# Reading a nanobody interface with a lytic transglycosylase

Target, a lytic transglycosylase from Enterobacterales (possibly a single domain): CFIHVIRDKGWVRVSFLDDDLKEFLLYSFKLLDNGTLFLSMAVHREFAKNGERGVGFLNVSSGTTYLFNEDGNTIVREESFEPHVLEESQTVTDISGNYDHFPEFGHYESLIRIER

Starting nanobody: DVQLVESGGGLVQAGGSLRLSCAASGFTIDDYIMYWGRQAPGKGREWVSGIEAFSDDTAYASSVKGRFTISRDNAKNTLYLQMNNLKPEDTALYYCVKRYSDYEDYSDFPGYLDYWGQGTQVTVSS

Predicted starting complex, target first:
């Protein structure tokens, strides 16, 4: 598993790559004014097993996306591609665990537990 | 406001060709993953072909690879699907999709993530 961290314009994004360098988990954090992070988006992906892999267009078989607001409102998106089914819903989640600090290298356990 | 308007569908004989267009407004097409899907009567939706943001990387379903070509014209903000050697099993409603970006700031919740065109009908006769 590889961890790739990108910081841009008030965001920190943490990409978790498998041994084939495919991004199976993405956390997008909104950088708050006080320097803490709020997990505003989490994406989990599963990949097709037919050996199609590519730069650019991911060979994804299914995925789940959570979009979190600080008030607890959450969009949940579930998508699969064989067959193509897309479901989106809105709910309220407990976001108390969505706050964090910039991770030290090799210490990502808290970030992995923030799904939902 | 985001709009996607497909055109170019119609009735064509097997072995023929059609070029579908998807005119986009309200956003820059090169900034997003765009794709074509299709749905035949009584069947589930099928992903057909996609093109990456900021690049010419493309992908195709195995059923259309070698016969269909996705492209875009950034100056016209338009997505295309060139369909050659059409078969009766290609008969479907074809629609284009602006895929949401995993890397975009969604600070105020957009109300919906993807934008879908209404589609253009392609009918291939034997």
């Amino acid at each position: 598993c590889f961890i790739h961290v990108i910081r841009d314009k008030g965001w920190v994004r943490v990409s978790f790559l498998d041994d084939d360098l495919k991004e199976f988990l993405l956390y997008s954090f909104k950088l708050l004014d006080n320097g803490t992070l709020f997990l505003s988006m989490a994406v989990h992906r599963e990949f097709a097993k037919n050996g199609e892999r590519g730069v650019g267009f991911l060979n994804v078989s299914s995925g789940t996306t959570y979009l979190f607001n600080e008030d607890g409102n959450t969009i949940v998106r579930e998508e699969s591609f064989e067959p193509h089914v897309l479901e989106e819903s809105q709910t309220v989640t407990d976001i108390s665990g969505n706050y964090d600090h910039f991770p030290e290298f090799g210490h990502y356990e808290s970030l992995i537990r923030i799904e939902r | 406001d985001v709009q996607l308007v497909e055109s170019g569908g119609g009735l064509v004989q097997a072995g023929g060709s059609l070029r579908l267009s998807c005119a986009a407004s309200g956003f820059t097409i090169d900034d997003y993953i765009m794709y074509w899907g299709r749905q035949a009567p009584g069947k589930g939706r099928e992903w057909v072909s996609g093109i990456e943001a900021f690049s010419d990387d493309t992908a195709y379903a195995s059923s259309v690879k070698g016969r269909f070509t996705i492209s875009r014209d950034n100056a016209k903000n338009t997505l295309y699907l060139q369909m050659n050697n059409l078969k009766p099993e290609d008969t479907a409603l074809y629609y284009c999709v602006k895929r949401y970006s995993d890397y975009e700031d969604y600070s105020d919740f957009p109300g919906y993530l993807d934008y879908w065109g209404q589609g253009t009908q392609v009918t291939v006769s034997s």

The site consists largely of target strands and neighboring loops. In the starting model, the binder's CDR3 covers target L67 and I75 and forms salt bridges with R45, R77 and E79. CDR1, CDR2 and the framework meet target V55, F57, F81 and H84. Numbering is sequential along each chain, with no antibody scheme applied.

All structures and outcomes here come from computation, and none has been measured. Each step mutates the parent, meaning the best design so far.

## Step 1

Problem: How do Y100F and F109D, both in CDR3, affect the design?

Solution: It ranks far lower, and the parent stays. Binder Y100 hydrogen-bonds to target T65 and rests against R77, while binder F109 covers target L67, F68, N69, N73 and I75. The variant cannot be placed reliably. Losing a hydroxyl and putting a charge on a partly hydrophobic patch could each be costly.

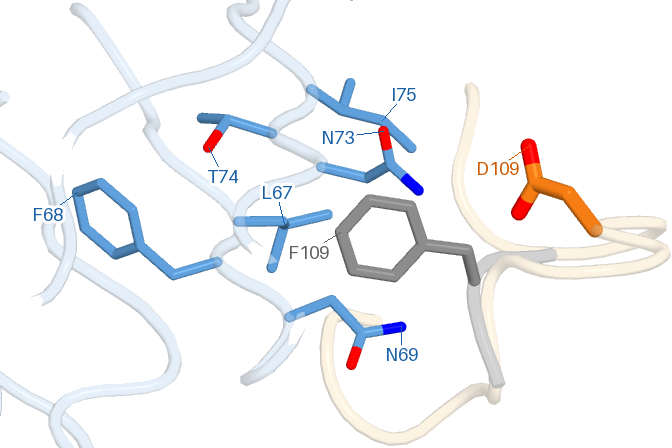
F109D, with the old side chain gray, the new one orange, and target residues including L67 and I75 blue. In every panel, a dashed line is a polar contact in that particular model; the text goes by what most predictions agree on, which may be fewer bonds.

## Step 2

Problem: What follows from I33R and Y35P in CDR1?

Solution: The calculation strongly disfavors the pair. In the parent, these positions touch target F57 and H84, respectively; the variant has no dependable binding geometry. Arginine brings charge to a nonpolar contact, and proline may distort the binder's strand.

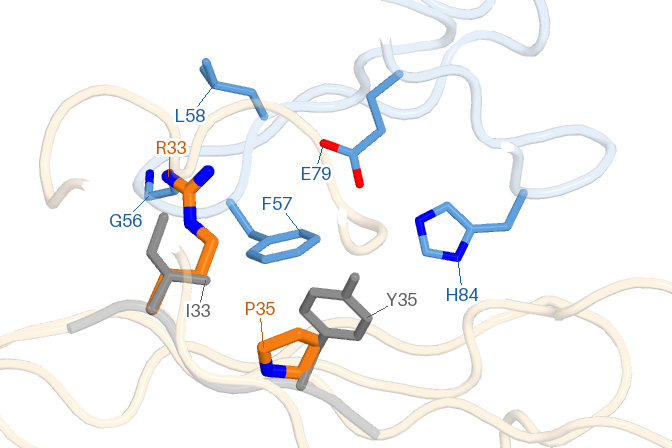
I33R and Y35P with target F57, L58 and H84.

## Step 3

Problem: Does S107A in CDR3 help or hurt?

Solution: A weaker binder is expected. Binder S107 only grazes target K30, yet the alanine variant's placement is uncertain. The hydroxyl may matter, although so light a contact explains little.

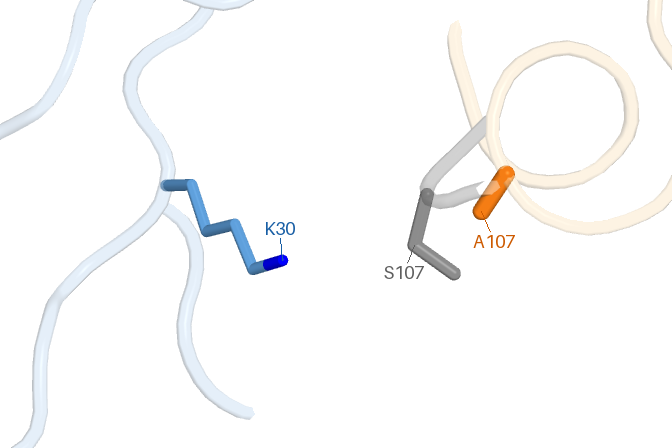
S107A with target K30.

## Step 4

Problem: Where does the CDR3 mutation Y112I rank?

Solution: Far below the parent. Binder Y112 has no persistent target contact, so contacts do not explain why the variant lacks a convincing complex. Beta-branched isoleucine might alter the loop's shape.

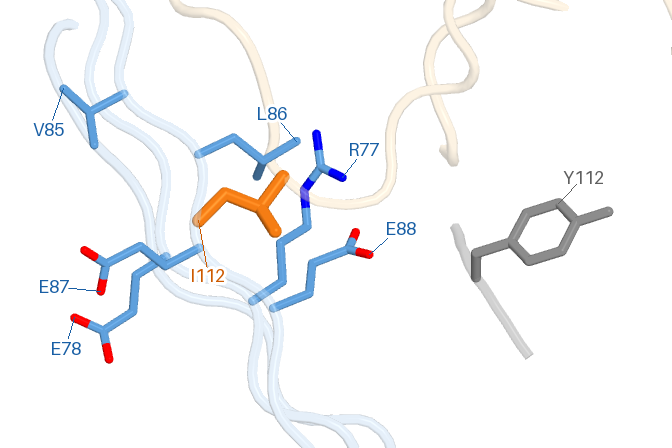
Y112I with target R77, L86 and E88.

## Step 5

Problem: How does Y35G in CDR1 fare alongside D57Q in CDR2?

Solution: The combination ranks lower, with no reliable pose. The parent's Y35 lies against target H84, and its D57 against target V55. Glycine removes an aromatic surface and glutamine removes a charge; either could be responsible.

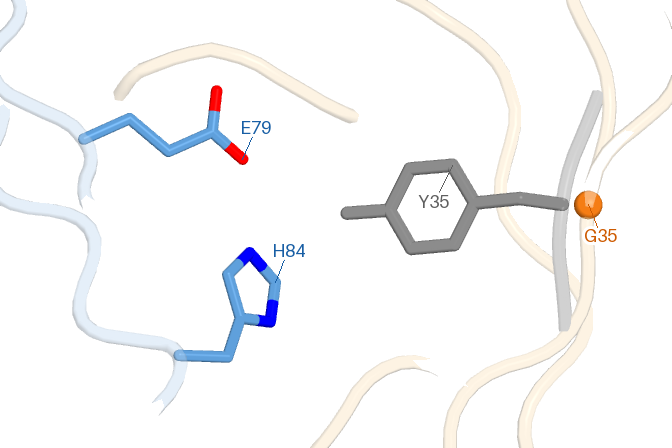
Y35G with target E79 and H84.

## Step 6

Problem: What about Y35H in CDR1 with D114E in CDR3?

Solution: Much weaker binding is predicted, and the variant's position is unresolved. Histidine offers target H84 a smaller, more polar ring. Binder D114 forms a salt bridge with target R77 close to the like-charged E79, so a longer acid might upset that balance.

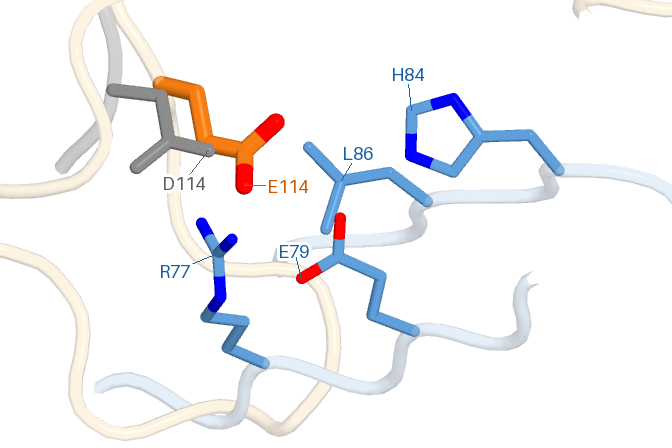
D114E with target R77 and E79.

## Step 7

Problem: How does the calculation treat D105N and Y106M in CDR3?

Solution: It heavily disfavors them. Neither original residue contacts the target steadily, and the variant gives no trustworthy interface to inspect. The contacts leave this result unexplained.

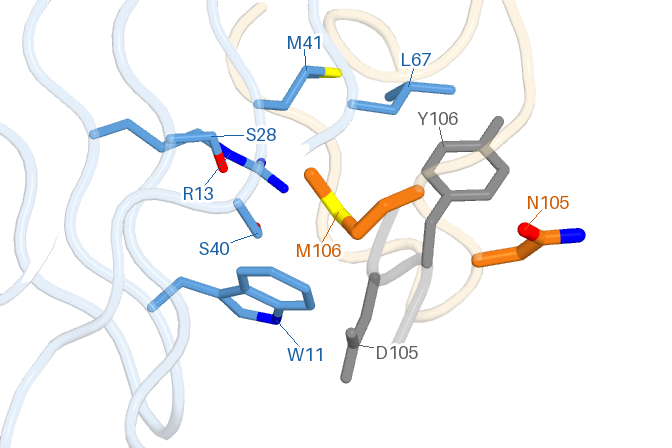
D105N and Y106M with target R13, M41 and L67.

## Step 8

Problem: What does D102E in CDR3 do?

Solution: It ranks higher and becomes the parent. Glutamate keeps the salt bridge to target R45 and the packing against L26, adds M41, and no longer sits close to the negative E23. The extra methylene plausibly positions the charge better in this loop. Elsewhere, binder E52 loses its hydrogen bond to the target F57 backbone, while binder D114 no longer crowds target E79.

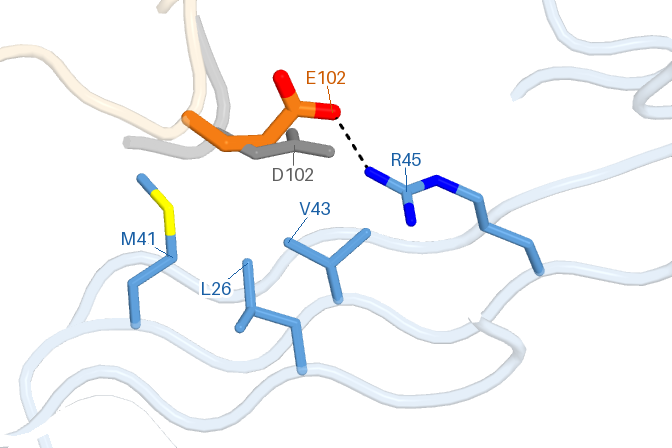
D102E with target L26, M41, V43 and R45.

## Step 9

Problem: How do I33L in CDR1 and G50R in CDR2 compare with the parent?

Solution: They rank far lower, without a settled pose. Binder I33 leans on target F57, which binder G50 just brushes. Arginine may not fit the space glycine leaves, though leucine's different branching could also contribute.

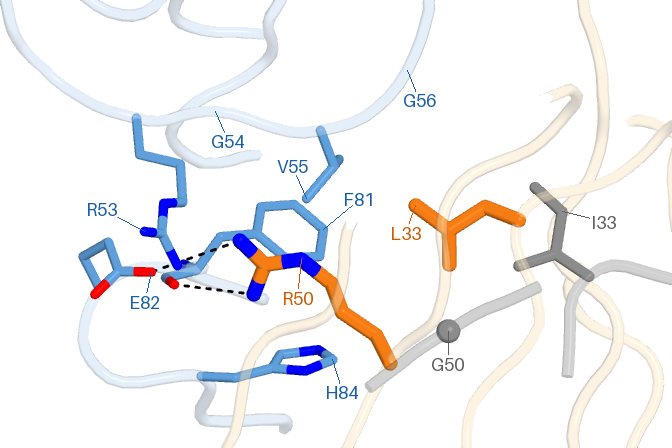
I33L and G50R with target R53, V55 and F81.

## Step 10

Problem: What is the effect of Y112Q and L113Y in CDR3?

Solution: The variant is expected to be a much weaker binder. The parent's Y112 skims target I75 and E88. Its L113 nestles against target T65, I75 and R77 and makes a backbone hydrogen bond with E88. Tyrosine may be too bulky there, but no credible complex emerges to confirm this.

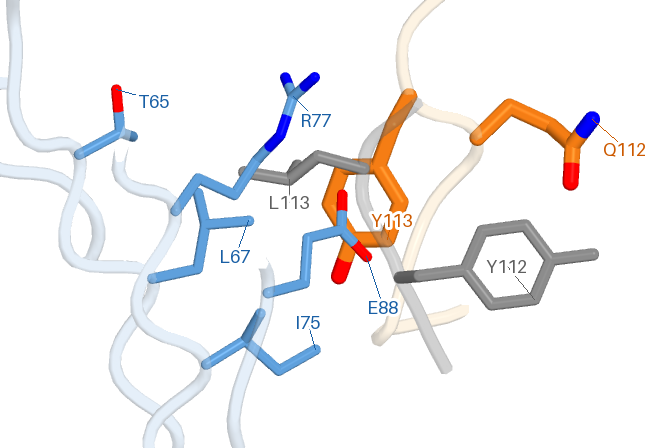
Y112Q and L113Y with target I75, R77 and E88.

## Step 11

Problem: Where do Y35K in CDR1 and Y100L in CDR3 leave the design?

Solution: It is strongly disfavored and cannot be positioned with confidence. Binder Y35 now only brushes target F57, R77 and E79, while binder Y100 meets target T65 and R77. Leucine cannot keep the T65 hydrogen bond, and lysine adds charge near R77; their effects cannot be separated.

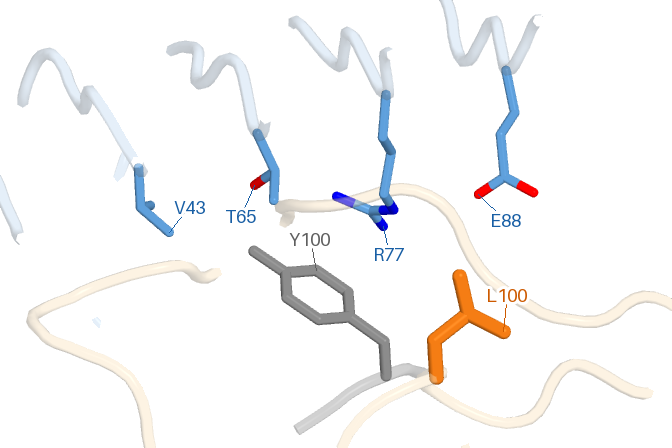
Y100L with target T65 and R77.

## Step 12

Problem: How do G111S and Y112F in CDR3 fare?

Solution: They rank far below the parent, and the binding mode becomes uncertain. Binder G111 lightly touches target I75 and Q90, and binder Y112 target I75 and E88. Such marginal contacts say little, but the loop may need glycine's backbone freedom.

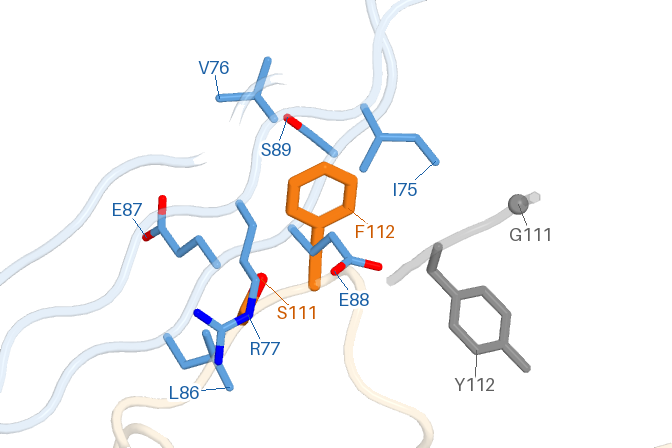
G111S and Y112F with target I75, R77 and E88.

## Step 13

Problem: What results from Y100M and F109L in CDR3?

Solution: The calculation favors the pair, and both carry forward. Binder M100 keeps the contact with target R77 but gives up T65, showing that this hydrogen bond is dispensable here. Binder L109 retains target L67, N69, N73 and I75 while releasing F68 and T74. Meanwhile, binder S107 gains a backbone hydrogen bond with target N69, and binder L113 leaves target R77. Unlike the aspartate of step 1, leucine keeps the patch covered by a nonpolar group. Smaller side chains may let the loop settle better, but neither mutation can be credited alone.

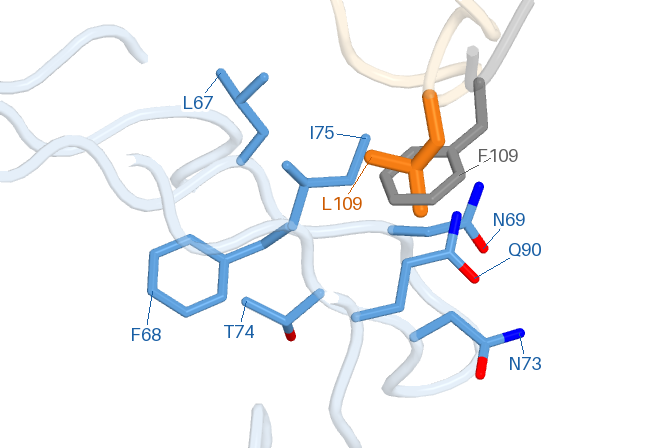
F109L with target L67, N69, N73 and I75.

## Step 14

Problem: What happens with E102D and Y112T in CDR3?

Solution: Stronger binding is predicted, making this the parent. Back as aspartate, binder residue 102 holds its salt bridge to target R45 and trades L26 and M41 for V43. Binder T112, like the tyrosine before it, has no lasting target contact, while binder Y35 gains a hydrogen bond to target H84. Since glutamate was preferred in step 8, threonine may help indirectly, or the altered loop may now suit the shorter acid.

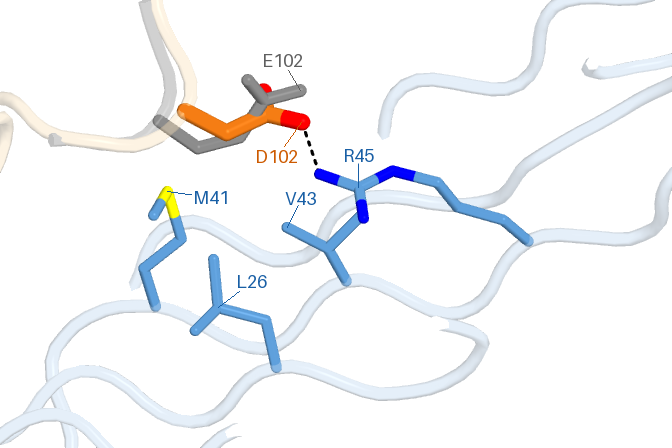
E102D with target L26, M41, V43 and R45.

## Step 15

Problem: How do D102E and L109F in CDR3 rank in this background?

Solution: Lower, so neither is kept. Binder E102 adds target M41 to its V43 and R45 contacts, and binder F109 regains target F68 and T74. The added contacts do not explain the drop, and they show that touching more of the target need not improve a design.

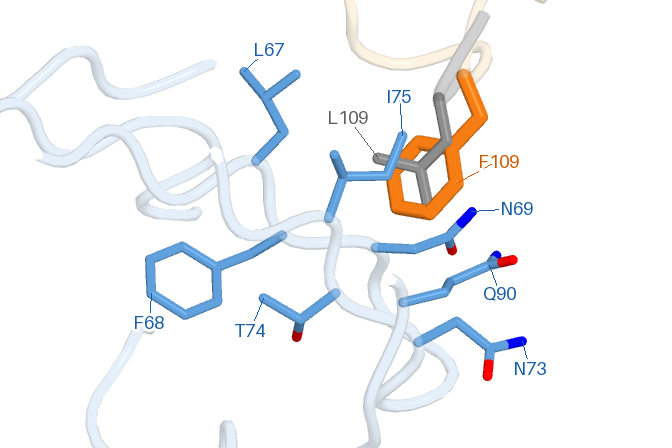
L109F with target L67, F68, T74 and I75.

## Step 16

Problem: What do R99I and M100E in CDR3 do?

Solution: They are heavily disfavored, and the binder adopts a different pose. Binder R99, although near the positive target R77, pairs with target E79 and lies against F57; isoleucine touches only target L58. At binder position 100, glutamate loses methionine's contact with target R77 and finds no steady partner. Losing the salt bridge or the packing could account for the shift.

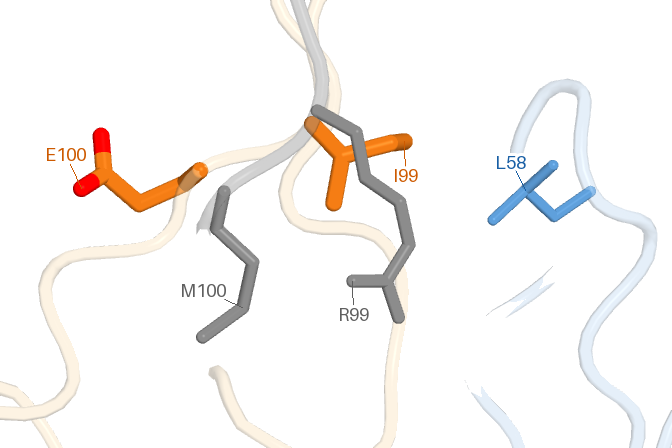
R99I and M100E with target L58.

## Step 17

Problem: How does D57G in CDR2 fare with S107Y in CDR3?

Solution: A much weaker binder is expected, with no well-defined complex. The parent's D57 touches target V55, and its S107 now packs against and hydrogen-bonds to target K30. Glycine removes the first side chain, and tyrosine may be too large for the second site.

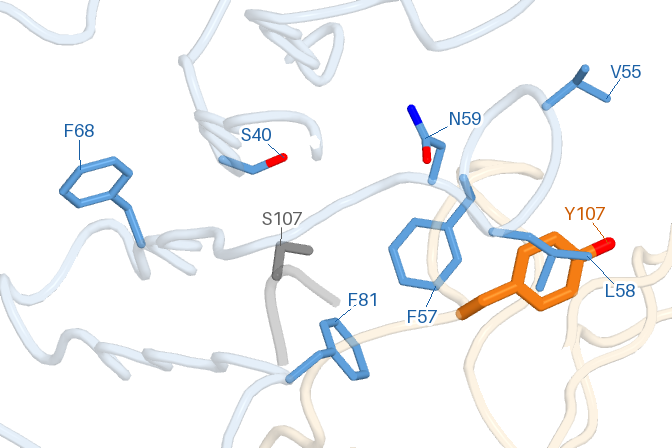
S107Y with target V55, F57 and F68.

## The resulting design

The best design comes from step 14 and ranks far above the start, with a confidently predicted interface. It carries Y100M, F109L and Y112T, with position 102 restored to aspartate.

Its sequence: DVQLVESGGGLVQAGGSLRLSCAASGFTIDDYIMYWGRQAPGKGREWVSGIEAFSDDTAYASSVKGRFTISRDNAKNTLYLQMNNLKPEDTALYYCVKRMSDYEDYSDLPGTLDYWGQGTQVTVSS

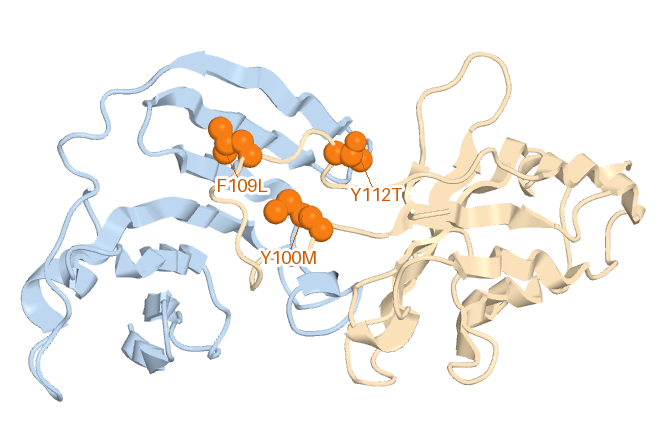
The whole complex, with the target pale blue, the binder pale orange, and side chains that differ from the start as orange spheres.

## What this target wants from a binder

The predictions favor a CDR3 that matches the target's charges: binder R99 opposite target E79, binder D114 opposite target R77, and an acid at binder position 102 opposite target R45. Both aspartate and glutamate make that last bridge.

They also favor moderately sized nonpolar side chains over the strands, with binder M100 on target R77 and binder L109 on target L67 and I75, a pair introduced together. Binder Y106 and L113 also meet target L67. Around these, binder I33 rests on target F57 and binder W47 on target R53, F81 and H84. Binder Y35, Y103 and S107 hydrogen-bond to target H84, E23 and K30, respectively, and binder E52 to the backbone of target F57 and L58.

The clearest mutations to avoid are S107A and Y112I, each disfavored alone. Acids at binder positions 100 or 109, bulky residues at 50, 107 or 113, and every replacement tried for Y35 or R99 also rank lower, although always alongside another mutation. Even loop positions with little target contact, such as 112, can change the prediction greatly.